# Side-chain changes in a minibinder against a PAS domain protein

The target is a PAS domain-containing protein from Rhodospirillales, possibly represented here by a single domain.

Target sequence: MVESSSDNQKNKASPRYITSRALLANCHPKIAEIFHYWNRKRGDRRMPSRSEIAPEDFVSHLPGILLVDVEGLDRNGVGIFRYRVVGTEEVALRGYDPTGRDVREGFFGPSLEDVIECYDYVRREGIFIYDPLEYETPDGRWRDESTIFLPLSEDGDTVSQIMVYSIKRDSKFTF

Starting binder, 75 residues: EDEDEDEEEEEEAARRLARTVSPEEMVFILLWYSPDPSEAPLIRDLYSRLNSGDIHPELRQAFLEVIRRRRRRRR

In silico complex, binder last:
Amino acid sequence: MVESSSDNQKNKASPRYITSRALLANCHPKIAEIFHYWNRKRGDRRMPSRSEIAPEDFVSHLPGILLVDVEGLDRNGVGIFRYRVVGTEEVALRGYDPTGRDVREGFFGPSLEDVIECYDYVRREGIFIYDPLEYETPDGRWRDESTIFLPLSEDGDTVSQIMVYSIKRDSKFTF
Amino acid sequence: EDEDEDEEEEEEAARRLARTVSPEEMVFILLWYSPDPSEAPLIRDLYSRLNSGDIHPELRQAFLEVIRRRRRRRR
């Protein structure tokens, strides 16, 4: 009972996720690069459109990129997310190409529930999320993968796609 | 005059990009620029040929055409 935080905060940006430029203080350089790219493309708007993002401008990131379509809401009001374009490292990690599958069917990672909440929070709020994934594992080591979720919109309000970039931390930053 | 120099610069940039991008990344970029789901079977056919060990010349041409169109800003 010492922690007052509860599952009620899962429907909002958790304090563990970073939604501001504070992410730049301690992130992998490639996370900073893709964030700056996205932030530059949106300018003063909340989100850039898909046509304003040119993947040929960040080829070195493409292995870790996912483009995810938002196809509306399910019967519980949660977004329906589908893999549209999947980078080669993301295919390699899975051992299969999830392109065209619903995220619930093609996800690879420790918690589908957490990732759906990240996608759905981004969909609802139209803002980015940076998940540093720096937490103690049961064996006392830090998790060595971080992820940024960057929303895209065709009308400035409705999130139509989410561009996701994941990269492993450099081992030299391990404590 | 400046138009000719710009076209040569854009073409060289596109060719340079094509030399540094893997076939798999060409497919990624083609899929990204294909907003119509009905085009996905064509792009996947090109990818299937790549996975069979055949690099279809049309993959490289489709990639260059997309990059040229993108750089010319035809809107």

The site combines a largely helical stretch of the target, from R50 to L62, with strand residues including I65, L67, R84, V85, V86 and M163. The binder's second helix lies across it, with the other helices touching its edges. All structures and outcomes here are model predictions, and experiments might show different effects on binding.

Each variant is built on and compared with the template, the best design so far. Residues belong to the binder unless marked as the target's.

## Variant 1: E1M, E25Q, I67L

E1M, E25Q and I67L leave predicted affinity about the same. In helix 2, Q25 keeps the packing against target V59 and L62 and adds a hydrogen bond to the V59 backbone. L67 meets target E56 as isoleucine does, and position 1 has no lasting contact either way. The starting design remains the template.

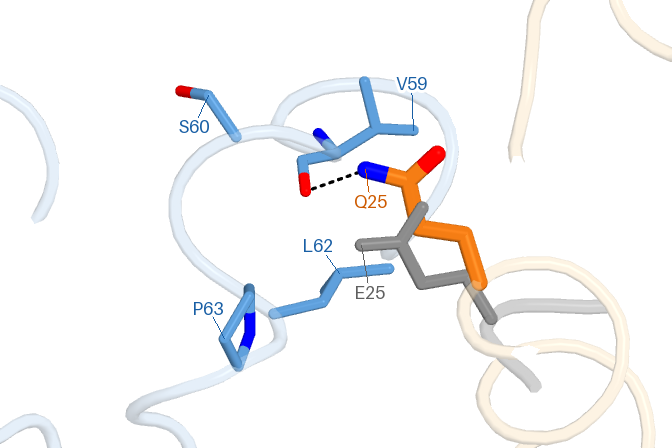
E25Q is shown with the old side chain gray, the new one orange, and target V59, S60, L62 and P63 blue. Throughout, dashed lines are the polar contacts of just the one model drawn; the discussion ignores those that don't recur across predictions.

## Variant 2: E25D, F28I, R44Q

E25D, F28I and R44Q bring no clear predicted gain or loss and are not kept. F28 in helix 2 spans target P55, L62, I65 and V85 through G87, whereas I28 reaches only L62 and V85. D25 keeps its partners, while Q44 in helix 3 leaves target T99. Although W32 picks up target F58, the contacts do not explain why the reduced packing is tolerated.

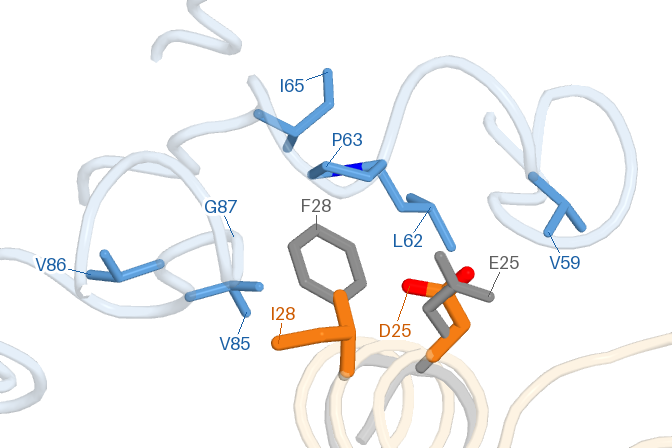
F28I and E25D appear with target V59, L62, I65 and V85.

## Variant 3: F28W, L31W, Y33L

F28W, L31W and Y33L, all in helix 2, give a predicted loss. W28 contacts only target L62 and T88, and W31 merely grazes target V85, where leucine packs. L33 retains target P55 but loses tyrosine's packing and hydrogen bond with target E56. Both excess bulk and the missing bond may contribute.

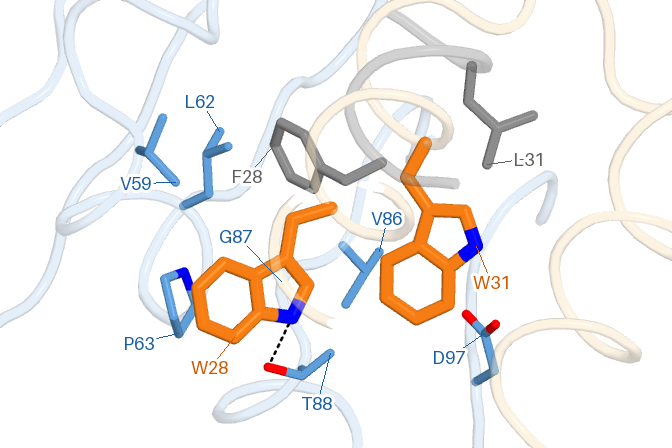
F28W and L31W are drawn with target L62, V86, T88 and D97.

## Variant 4: E24K, F28G, W32R

With E24K, F28G and W32R, predicted affinity decreases sharply, and the binder cannot be placed reliably. In the template, E24 touches target T88, while W32 rests against target I53, P55, L67 and M163. Putting a charge at that nonpolar patch while deleting the F28 ring plausibly dismantles the hydrophobic core of the interface.

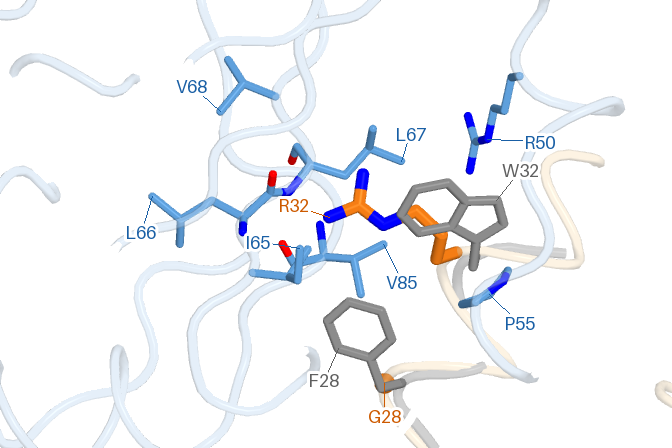
W32R and F28G are laid onto the template's pose, beside target R50, P55, I65, L67 and V85.

## Variant 5: E25L, Y33Q, R75Y

A large predicted loss follows E25L, Y33Q and R75Y. Q33 gives up tyrosine's hold on target P55 and E56, and L25 keeps target V59 but loses target L62. Position 75 stays unengaged. L17, V21 and F28 also shed contacts, suggesting a disturbance that spreads along the site.

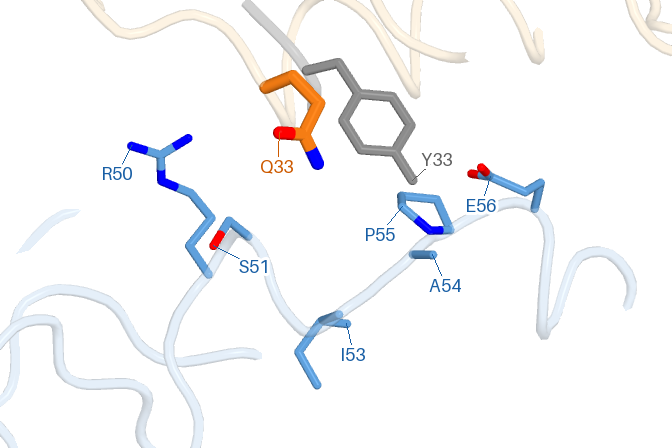
Y33Q is shown near target R50, I53, P55 and E56.

## Variant 6: L17I, Y33F, R44I

Predicted affinity decreases with L17I, Y33F and R44I. F33 still lies against target P55 but, lacking the hydroxyl, no longer bonds to target E56. I17 in helix 1 also loses that glutamate, and I44 leaves target T99. A hydrogen-bond donor at 33 seems useful, though its effect is not isolated.

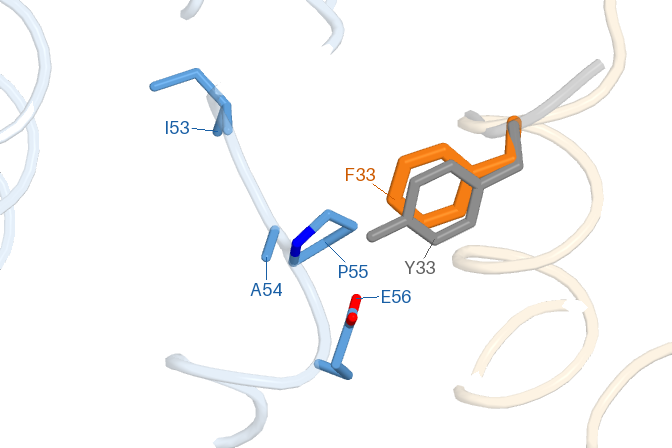
Y33F appears beside target I53, A54, P55 and E56.

## Variant 7: E24Q, I67M, R70K

E24Q, I67M and R70K are roughly neutral for predicted affinity, so the template stands. Q24 and M67 preserve the packing on target T88 and E56, respectively. In helix 4, K70 loses arginine's hydrogen bond to the target S51 backbone, which appears dispensable in this combination.

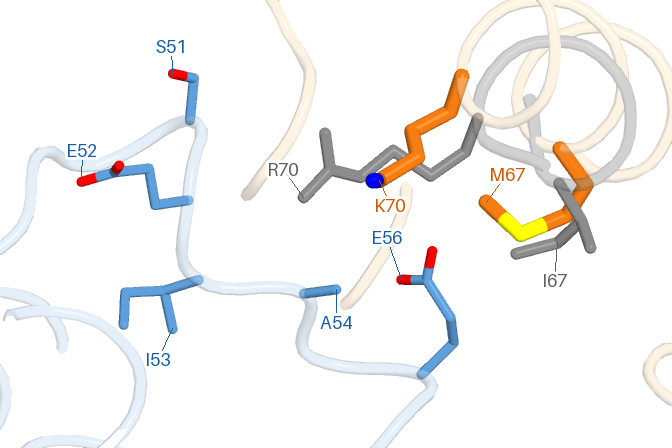
R70K and I67M are drawn with target S51, A54 and E56.

## Variant 8: E24N, F28M, I29Y

Combining E24N, F28M and I29Y produces a predicted loss. M28 gains target T88 but loses target P55, I65 and V85. Its neighbor Y29 keeps target P55 and E56 without isoleucine's contact to target L62, and N24 only brushes target T88. Helix 2 may fit the nonpolar surface less closely, despite new contacts from W32 and A40.

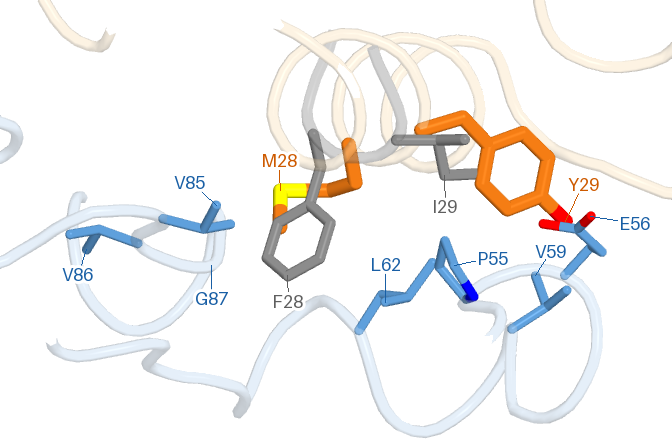
F28M and I29Y are shown among target P55, E56, L62 and V85.

## Variant 9: F28Y, I29M, Y33R

F28Y, I29M and Y33R cause a large predicted loss. No dependable bound arrangement emerges, so the new contacts are unknown. All three original side chains meet target P55, and replacing them together may disrupt the packing around its ring.

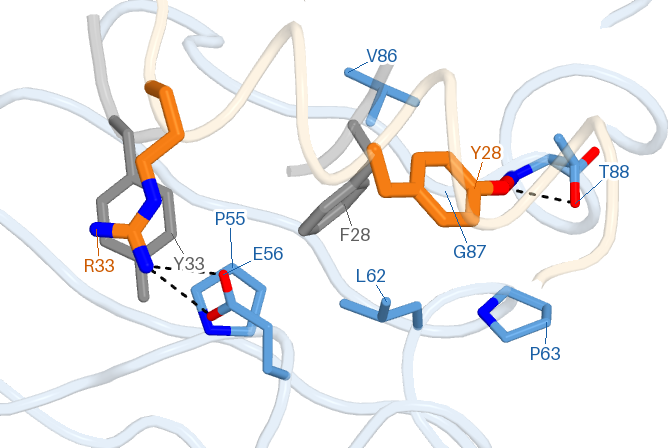
F28Y and Y33R appear with target P55, E56, L62 and G87.

## Variant 10: E25Q, L31Q, R69E

E25Q, L31Q and R69E give a predicted gain and are carried into a new template. Q25 again bonds to the target V59 backbone, its amide offering a donor that glutamate lacks. Q31 preserves leucine's packing on target V85 and adds a backbone hydrogen bond to target R84. Position 69 remains off the interface.

In helix 3, P41 now meets target T99, while R44 engages target D97 and the target V86 backbone. Since E25Q also occurs in the neutral variant 1, the gain may depend on its companions and this closer seating of helix 3.

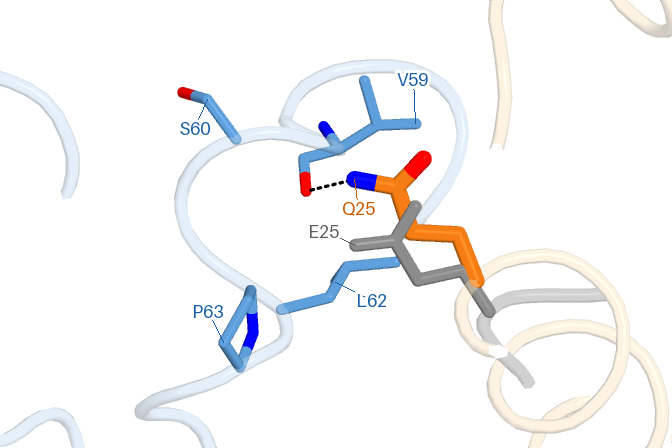
E25Q is drawn beside target V59, S60, L62 and P63.

## Variant 11: Y33W, S34A, R71Y

Predicted affinity increases with Y33W, S34A and R71Y, and all three join the template. W33 keeps target P55 and the hydrogen bond to target E56 while extending over target S51 and A54. Loop residue 34 retains its backbone bond to target R84, and position 71 has no stable partner before or after.

W32 gains a bond to the target I53 backbone, although L17, Q25 and Q31 lose some contact. The indole at 33, a broader ring that still carries a donor, is a likely contributor but is not tested alone.

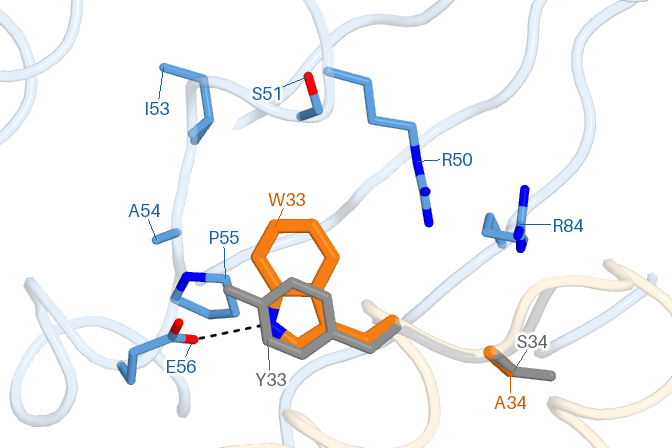
Y33W and S34A are shown with target S51, A54, P55, E56 and R84.

## Variant 12: A14V, P37S, R70A

A14V, P37S and R70A bring a predicted loss. A70 loses arginine's bond to the target S51 backbone and most of its contact with target E56. S37 meets target R84 as proline does, and position 14 stays unengaged. Shortening residue 70 may matter, as may removing a rigid proline from helix 3. New contacts elsewhere with target R84 do not compensate.

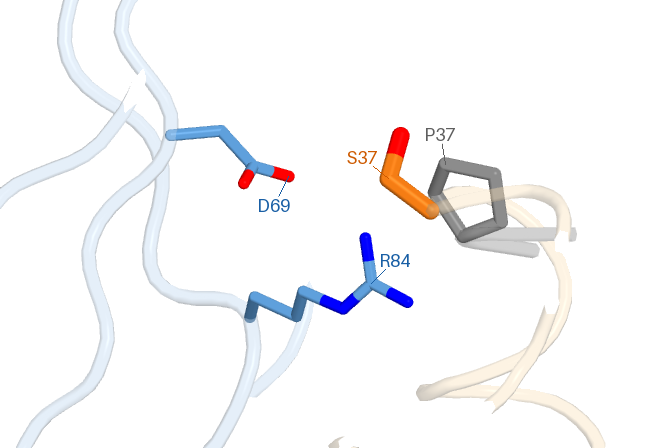
P37S appears with target D69 and R84.

## Variant 13: F28L, R44K, R70K

With F28L, R44K and R70K, predicted affinity decreases. L28 retains only target V85 and G87. K44 preserves the salt bridge to target D97, but the two lysines lose the arginines' bonds to the backbone at target V86 and S51. Conserving hydrophobicity and charge may not be enough when shape and reach differ.

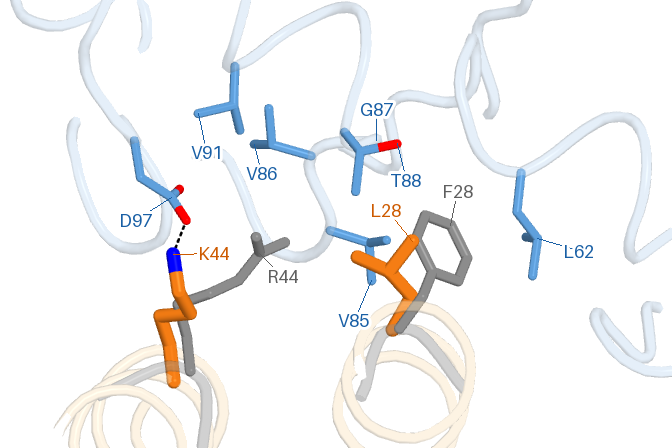
F28L and R44K are drawn with target L62, V85, V86, G87 and D97.

## Variant 14: V21Y, Q25F, Y71N

V21Y, Q25F and Y71N lead to a large predicted loss. Loop residue Y21 loses valine's contact with target V59. F25 touches target E56, V59 and L62 but cannot reproduce glutamine's hydrogen bond, and position 71 remains free. F28, I29 and W33 all lose some packing, so the new rings may displace helix 2.

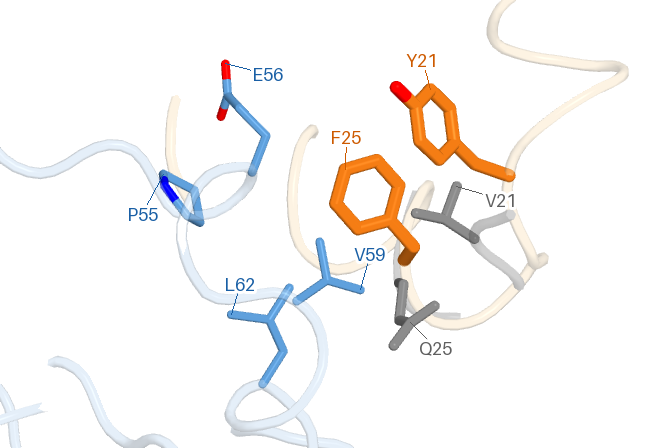
Q25F and V21Y are shown near target P55, E56, V59 and L62.

## Variant 15: E24L, F28T, R70M

Predicted affinity decreases steeply with E24L, F28T and R70M. L24 still meets target T88, but T28 retains only target L62, and M70 loses target S51 and E56. Similarly shaped isoleucine is tolerated at 28 in variant 2, so threonine's polarity and smaller size, or the accompanying changes, may account for the difference.

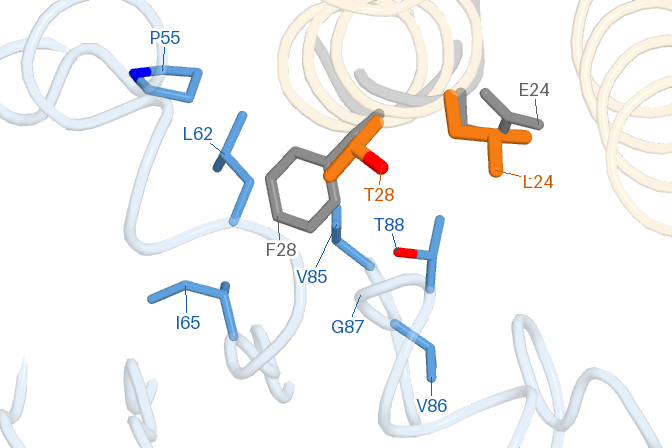
F28T and E24L appear among target P55, L62, I65, V85 and T88.

## Variant 16: L17D, I29A, A40P

The result of L17D, I29A and A40P is a large predicted loss, with the binder's placement left uncertain. Alanine removes most of the side chain that meets target P55, E56 and L62. L17 and A40 only skim the target in the template, but D17 could repel target E56 and P40 could distort helix 3.

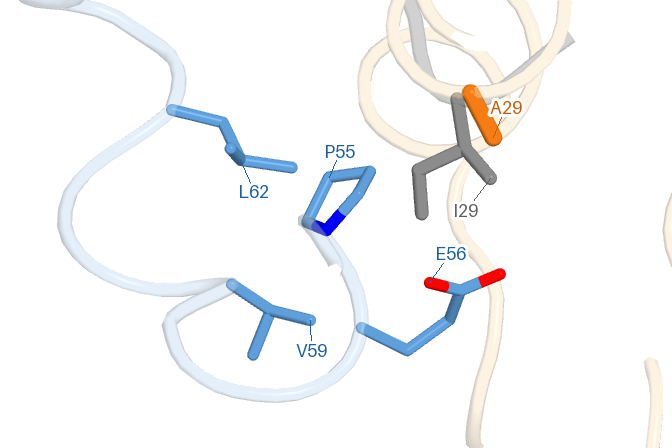
I29A is drawn with target P55, E56, V59 and L62.

## Variant 17: I29G, P35A, A40I

I29G, P35A and A40I yield a large predicted loss. G29 loses all of isoleucine's contacts, and Q25 loses its bond to target V59. Positions 35 and 40 remain marginal to the interface. Glycine probably leaves a gap and loosens helix 2, though the other changes could also affect the fold.

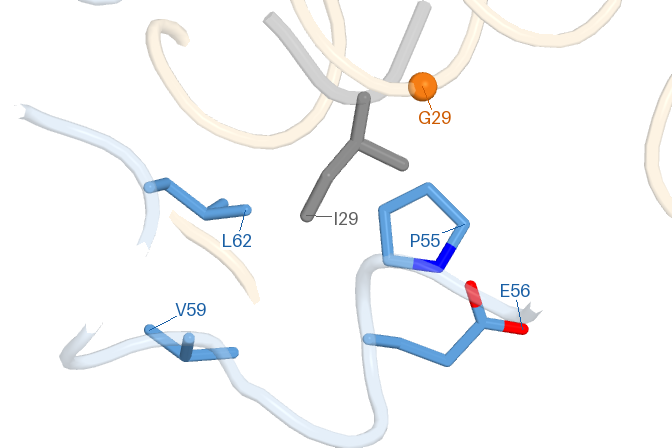
I29G is shown beside target P55, E56, V59 and L62.

## The final design and what this target wants

Variant 11 is the best design overall, with a large predicted gain over the start and a confidently modelled interface. It carries E25Q, L31Q, Y33W, S34A, R69E and R71Y.

Final sequence: EDEDEDEEEEEEAARRLARTVSPEQMVFILQWWAPDPSEAPLIRDLYSRLNSGDIHPELRQAFLEVIRERYRRRR

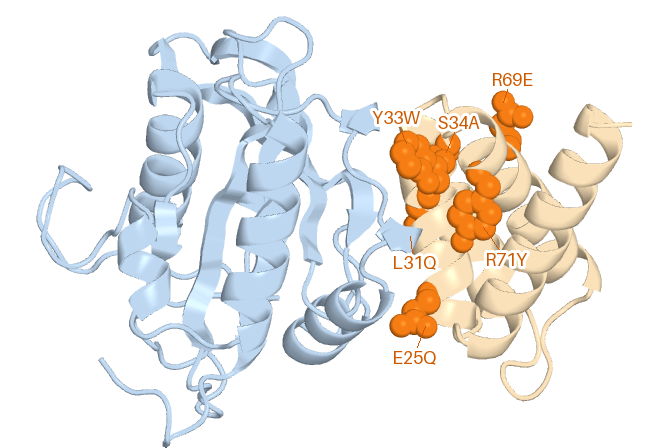
The final complex shows the target in pale blue and the binder in pale orange, with side chains that differ from the start as orange spheres.

The predictions favor a hydrophobic core on helix 2: F28 between target L62 and V85, I29 against target P55 and L62, and W32 reaching target L67 and M163. Position 33 appears to want an aromatic ring that can donate a hydrogen bond to target E56, with tryptophan in the best design.

Around that core, they favor Q25 bonding to the target V59 backbone, compact V21 beside it, and Q31 against target V85. Arginines suit the acidic edges, where R44 pairs with target D97, R70 lies against target E56, and R74 forms salt bridges with target E56 and D57. Positions 24 and 67 tolerate conservative changes.

The predictions disfavor glycine or threonine at 28, very small residues at 29, charge at 32, and bulky rings at 21 and 25. Enlarging residue 28 or removing the ring or donor at 33 also accompanies predicted losses. Because every variant combines several changes, each of these preferences remains an inference.